Tuning a minibinder against a bacterial glutamate synthase

The surface this binder covers is an exposed strand edge and the largely hydrophobic sheet face beside it, bordered by a charged helix. It belongs to a glutamate synthase from Bacilli, and the sequence used may represent just one domain.

Target sequence: MGISFSVLSSGSTGNATIVRNENTTLLIDAGLSARRIEELLREREMTGDEIDGILVTHEHSDHIRGLGAVARKYNLPVYANEQTWEAMNRSIGKIAEENQIVLESHEVKDFGSLRVEPFEISHDAAAPVGIASMMETRS

Starting binder, 68 residues: MIVDGQEIGAEGDTRTFRMTVRDDRNRVRSVMTQAIDLRTMAVAVRGNPSREDAEAATRALRMVVSLR

The two are predicted to dock like this:
């Protein structure tokens, strides 16, 4: 009914989080190999085919290590602010142009009924954002 | 360390989640209830988790919850 989420991995070994409701599944960061992310999804009885998009909080390797591979394998849109795109471009390989989507801090984006508003956090990345996924604004 | 959350309640500015902390082998370490105040991001924990598990769950919940 409401939001559920799974922090598949966090910390220096890699960061990857799933956030979902009944209509929409988002991957927040892909800091593990694509193979490892797929293994962790399978433990939740999920597959990468269910993912509707990837949101990237910042460009450190423990957030983007598998990003290119996952995005290419499942042909997924990747959302990040412009500074993060500039910083990570060399690290993730080729992403199809239609999947390179800029989402700035404080811009609200609706993924079906799942509403996301990235906001800036203070860290040593180019322009890190904390992705706080809010399922619902009451409507 | 793996953290799962499921929203189980909403009242005013408070959202309540059932949180599960698991080890690397997907085995449950802790189950707790966390109530987060969307205005302050303060988290109240119910259950009997270790401090480490409660802190991990709190970090995960705060990351997921939007204030805006």
């Amino acid at each position: 009914m409401g939001i559920s989420f799974s922090v598949l991995s966090s910390g220096s070994t890699g960061n990857a989080t799933i956030v979902r409701n009944e209509n929409t599944t988002l991957l927040i960061d892909a800091g593990l190999s694509a193979r490892r992310i797929e293994e962790l999804l399978r433990e939740r009885e999920m597959t990468g085919d269910e993912i509707d998009g990837i949101l990237v909080t910042h460009e450190h390797s423990d957030h983007i290590r598998g990003l290119g591979a996952v995005a290419r394998k499942y042909n997924l849109p990747v959302y990040a602010n412009e500074q993060t795109w500039e910083a990570m471009n060399r690290s993730i390989g080729k992403i199809a142009e239609e999947n390179q989507i800029v989402l700035e801090s404080h811009e609200v984006k609706d993924f079906g009924s799942l509403r996301v508003e990235p906001f800036e956090i203070s860290h040593d990345a180019a322009a890190p954002v904390g992705i706080a996924s809010m399922m619902e604004t009451r409507s | 360390m793996i953290v799962d959350g499921q929203e189980i309640g909403a009242e005013g500015d408070t959202r309540t989640f059932r949180m599960t902390v698991r080890d690397d082998r997907n085995r449950v370490r802790s189950v707790m209830t966390q109530a987060i105040d969307l205005r302050t991001m303060a988290v109240a924990v119910r259950g009997n988790p270790s401090r480490e598990d409660a802190e991990a769950a709190t970090r995960a919940l705060r990351m997921v919850v939007s204030l805006r």

The binder's first strand pairs with the target's edge at I3, F5 and V7, while its second strand and helix gather around target F5. Every structure here is computed, and so is every verdict on binding. Each variant carries one binder mutation and is compared with the reference, the best design so far.

What does V64→D do to a helix residue that rests against target F5 and V19?

Prediction: Binding is far weaker, and the variant has no reliable docked position. Burying a carboxylate among hydrophobic side chains probably costs too much lost hydration.

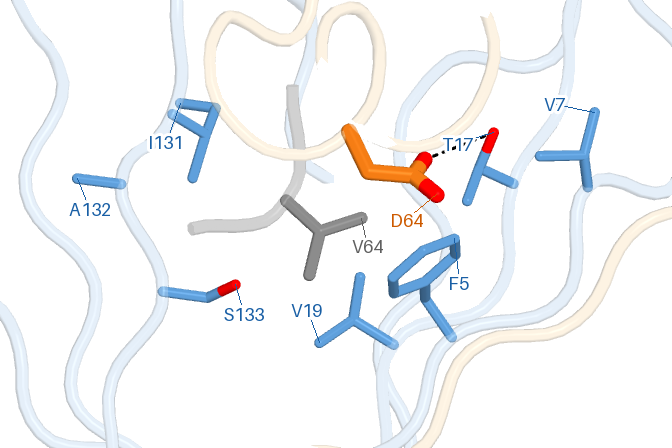
V64→D near target F5, T17 and V19, with the old side chain in gray, the new one in orange and target residues in blue. The close-ups each come from a single predicted structure, whose polar contacts are dashed; only those that persist from model to model count as bonds in the text.

How does L61→K affect another helix residue touching target F5?

Prediction: The variant scores below the reference. Lysine still reaches F5, but its charged tip likely suits the ring less than leucine does. Elsewhere, binder M63 gains contact with target I28, and binder N26 loses its hydrogen bond to target R44.

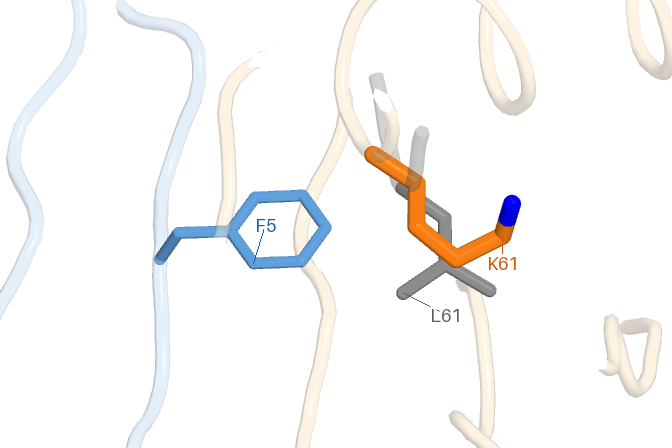
L61→K beside target F5.

What about G5→M, where glycine makes a backbone hydrogen bond with target F5?

Prediction: The mutation is computed to be highly unfavorable, leaving no trustworthy placement. There may be no room for a long side chain where the strands meet.

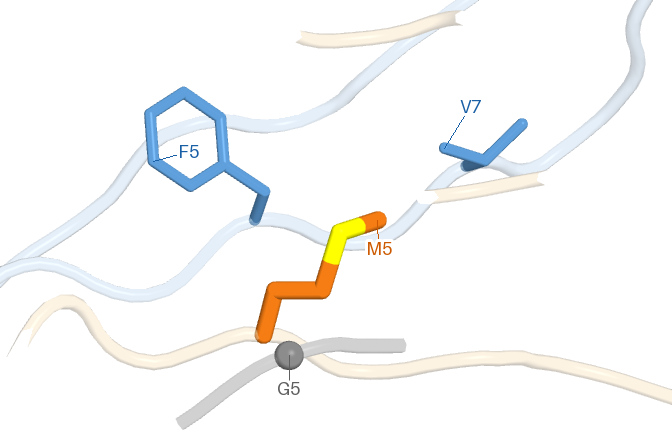
G5→M with target F5 and V7.

Binder E7 lies against target G2 and I3, hydrogen bonding to the I3 backbone through both its own backbone and its side chain. What follows from E7→F?

Prediction: This is a poorer predicted binder, and it shifts on the target. Phenylalanine keeps the backbone pairing and touches I3, but loses G2. Its inability to form the side-chain hydrogen bond probably matters.

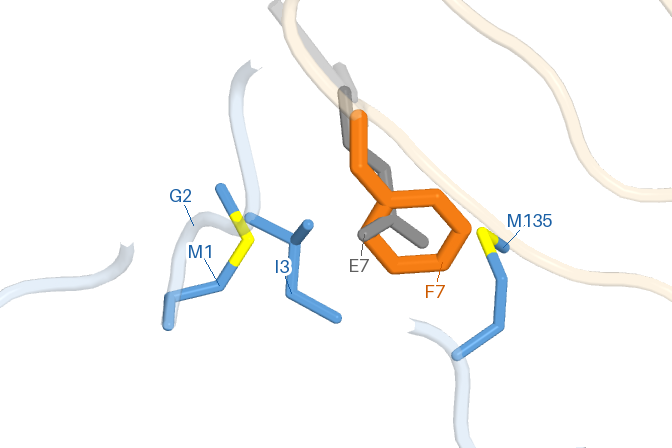
E7→F near target G2, I3 and M135.

R68, the binder's last residue, has no lasting contact with the target. How does the charge reversal R68→E fare?

Prediction: It scores below the reference, and the binder moves. Glutamate finds no steady partner either, so the contacts leave this unexplained.

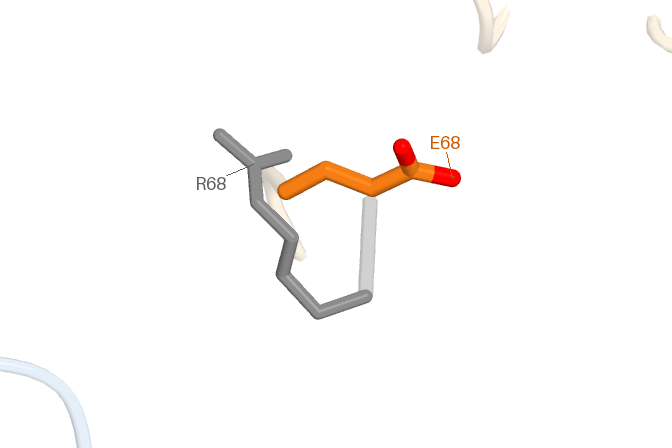
R68→E, with the old binder overlaid on the new pose and no target residue near enough to draw.

What happens with E7→D, which shortens the acid that bonds to the backbone of target I3?

Prediction: Predicted binding is weaker. Contact with target G2 and I3 and the backbone pairing survive, but the side-chain bond disappears, suggesting aspartate cannot reach. The binder also shifts, and its N26 lets go of target R44.

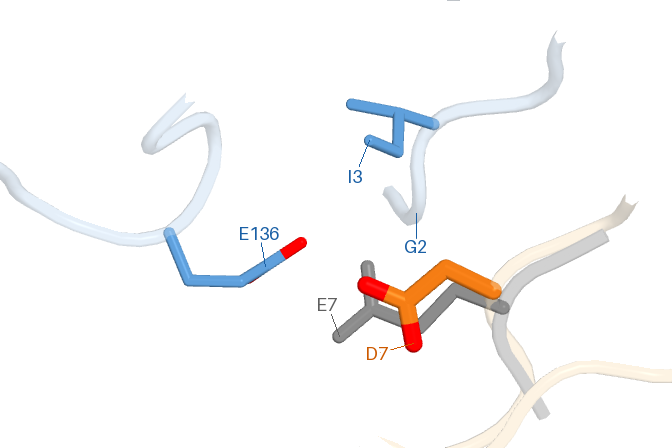
E7→D near target G2, I3 and E136.

On the second strand, M19 leans on target F5. What is the effect of M19→Q?

Prediction: The mutation is computed to be unfavorable. Glutamine only grazes F5, and binder L61 loses the ring too, although binder R68 now touches target M134. A polar amide seems to loosen this hydrophobic cluster.

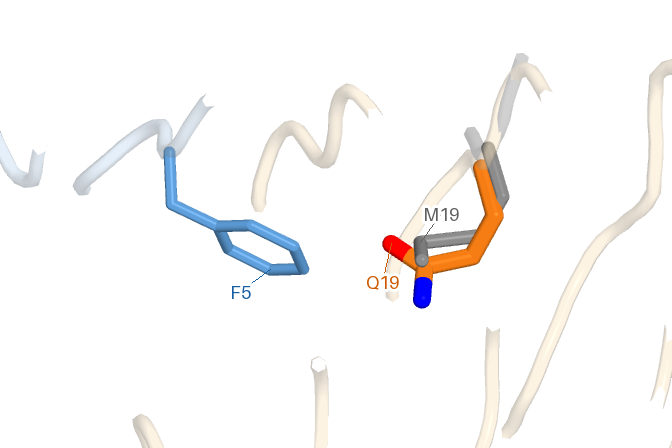
M19→Q beside target F5.

Next, E7→K puts a positive charge where glutamate meets target G2 and I3. How does it compare?

Prediction: It scores below the reference, with no dependable docking arrangement. Lysine cannot accept a hydrogen bond as glutamate does, which may contribute.

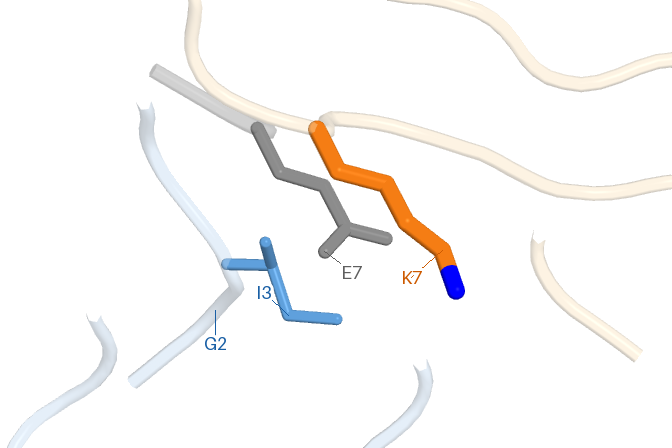
E7→K with target G2 and I3.

Binder V3 pairs its backbone with target V7 and nestles against that side chain. What does V3→I bring?

Prediction: Binding is stronger, and this variant becomes the reference. The contacts are unchanged. Isoleucine retains valine's strand-friendly branching, and its extra carbon may fill the space more snugly.

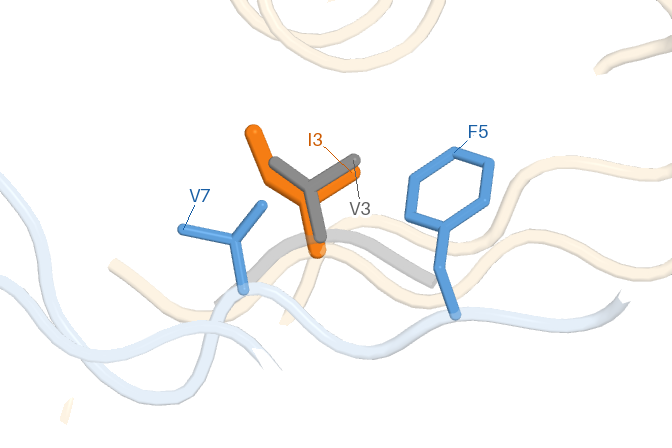
V3→I beside target F5 and V7.

And I3→F, which places a ring at that same contact with target V7?

Prediction: The variant is a poorer predicted binder. It keeps both interactions with V7 and also touches target F5, so added contact is not enough. A branched aliphatic shape may simply fit better.

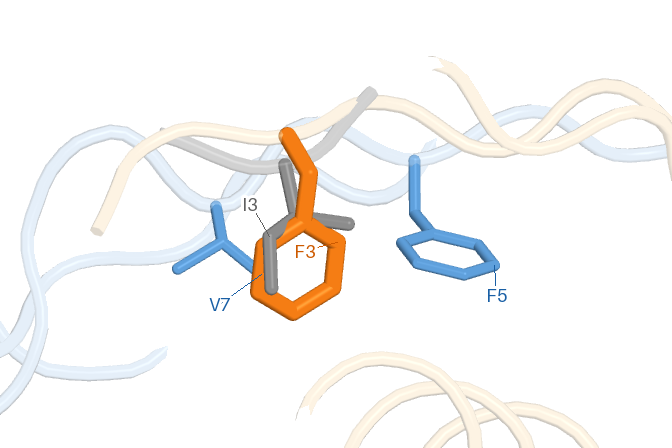
I3→F beside target F5 and V7.

In the helix, M63 sits against target T17. What comes of M63→K?

Prediction: The mutation is predicted to improve binding and joins V3→I in the reference. Lysine hydrogen bonds to target N15, and binder A60 gains contact with target V7. This more polar rim plausibly suits a long side chain with a hydrogen-bonding tip.

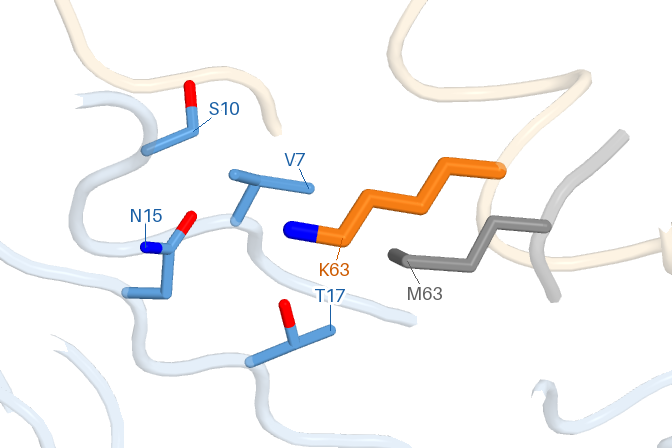
M63→K near target V7, S10, N15 and T17.

Binder D4 hydrogen bonds to target S6 and forms a salt bridge with target R44. How does the longer acid of D4→E perform?

Prediction: It scores far below the reference. Both interactions persist, with added packing against S6, so the local contacts do not explain the drop. Binder N26 and A60 lose touch with target E43 and V7, respectively, hinting that the extra length disturbs the wider fit.

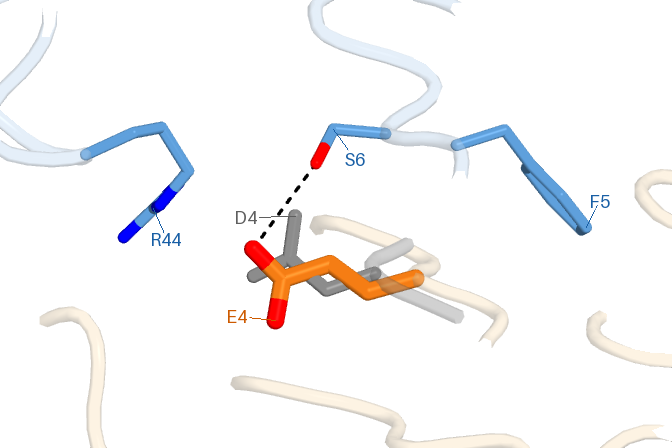
D4→E with target F5, S6 and R44.

On the current reference, E7 still engages target G2 and I3. What does E7→K do in this setting?

Prediction: Predicted binding is much weaker. Lysine retains only the backbone pairing with target I3, and binder A60 parts from target V7. Every replacement tried here lacks glutamate's side-chain hydrogen bond, a likely common cause.

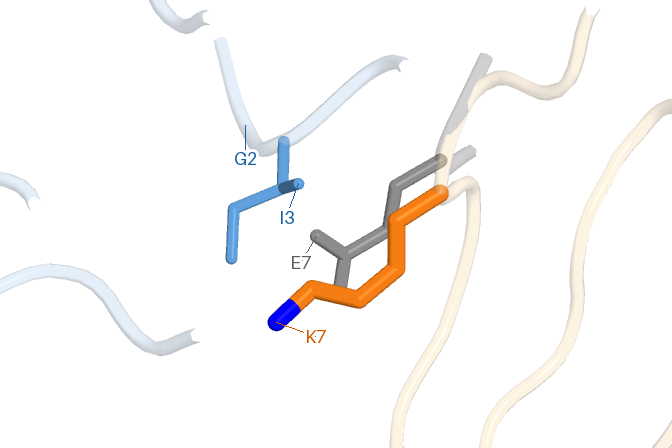
E7→K on the updated reference, with target G2 and I3.

Loop residue S66 now just brushes target I131 and A132. How does S66→F work out?

Prediction: It is computed to be unfavorable. The ring settles against target F119 and A132, and binder V64 gains a backbone hydrogen bond to target S133, yet binder A60 loses target V7. The bulk may cost a good fit elsewhere.

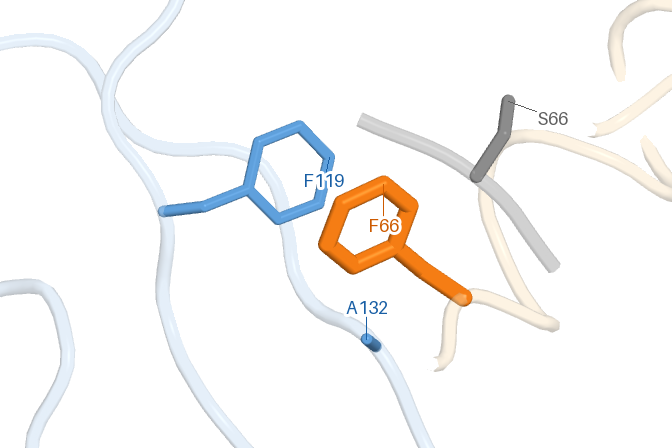
S66→F beside target F119 and A132.

What does L61→Q, an uncharged polar swap, mean for leucine's contact with target F5?

Prediction: The mutation is predicted to impair binding. Glutamine scarcely reaches F5. Binder V64 picks up target V19, but binder N26 and A60 lose target E43 and V7. Together with the lysine variant, this suggests the position prefers a nonpolar side chain.

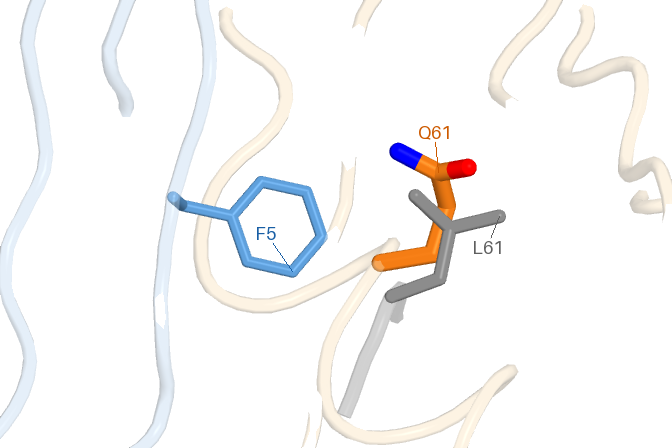
L61→Q beside target F5.

Binder Q6 makes only glancing contact with target G2, I3 and S4. What results from Q6→T?

Prediction: The variant scores level with the reference, so glutamine stays. Threonine sits more firmly against target S4, to no evident benefit.

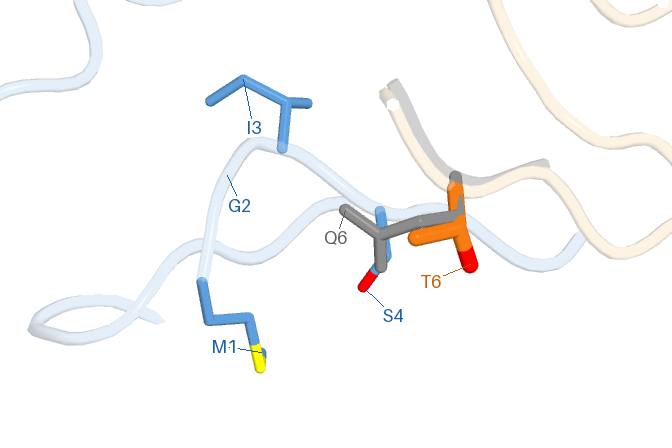
Q6→T near target G2, I3 and S4.

What about S66→G, removing the side chain that skims target I131 and A132?

Prediction: This is a better predicted binder and becomes the reference. Glycine itself hardly meets target F119 and A132, but other contacts appear. Binder L38 touches target M134, binder V64 pairs its backbone with target S133, and binder R68 forms a salt bridge with target E117. Glycine's flexibility and small size probably let the tail settle along the target.

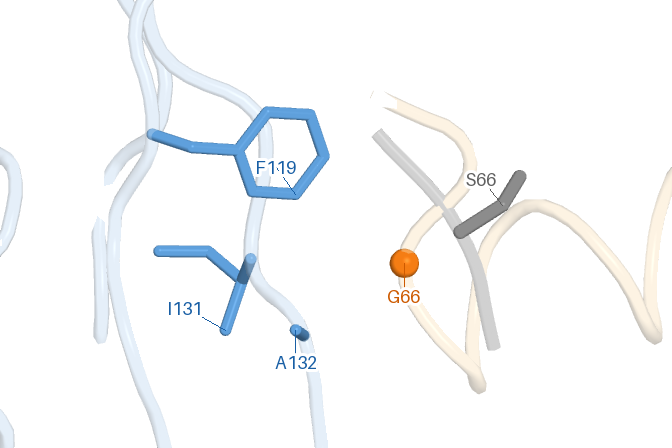
S66→G near target F119, I131 and A132.

How does Q6→E, adding a charge beside those light contacts with target G2, I3 and S4, compare?

Prediction: Binding is essentially unchanged, and the reference stands. Glutamate only skims target I3 and S4, consistent with a peripheral position.

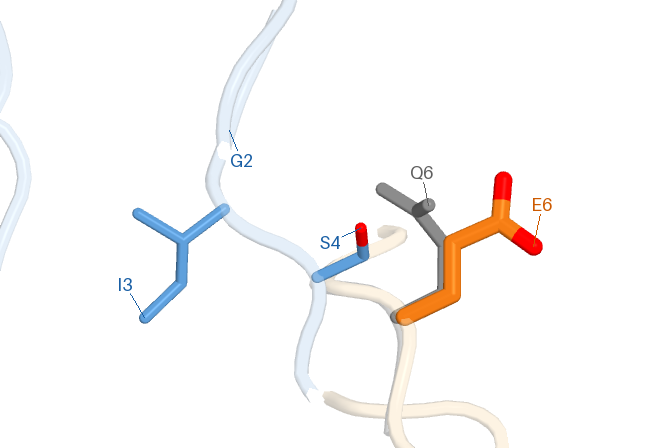
Q6→E near target G2, I3 and S4.

What happens when D4→Y puts an aromatic residue in place of the acid bonded to target S6 and R44?

Prediction: The variant scores far below the reference. Tyrosine touches target S4 but makes neither of aspartate's bonds. Binder I2 now meets target R44, while binder L38 and R68 lose target M134 and E117. Given the glutamate result, both charge and short length seem important here.

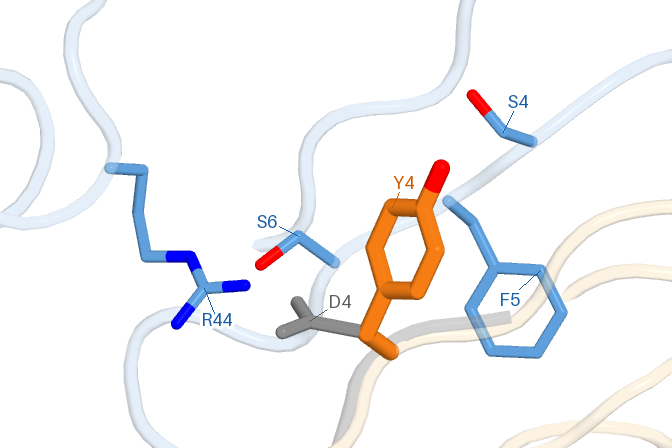
D4→Y with target S4, F5, S6 and R44.

The best design overall is V3→I/M63→K/S66→G. It is a far better predicted binder than the start, and its interface is modelled with confidence.

Final binder: MIIDGQEIGAEGDTRTFRMTVRDDRNRVRSVMTQAIDLRTMAVAVRGNPSREDAEAATRALRKVVGLR

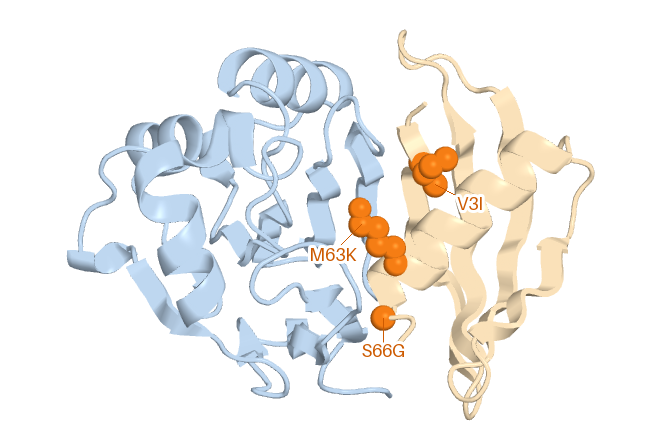
The final complex, with the target in pale blue, the binder in pale orange and side chains that differ from the start as orange spheres.

The predictions favor a binder that pairs its strand with the target's edge through positions 3, 5 and 7. On that strand, they prefer isoleucine at 3 against target V7, aspartate at 4 for target S6 and R44, glycine at 5, and glutamate at 7 to reach the backbone of target I3. Position 6 tolerates both polar replacements tried.

Target F5 is best surrounded by hydrophobic side chains, here binder F17, M19, L61 and V64. At the rim, lysine is favored at binder position 63, although its bond to target N15 is not a steady feature of the final model. Glycine at 66 appears to help binder L38, V64 and R68 engage target M134, S133 and E117.

The changes to avoid, by these predictions, are polar or charged residues around target F5, bulk at binder positions 3, 5 and 66, charge reversal at 68, and even conservative swaps of the acids at 4 and 7.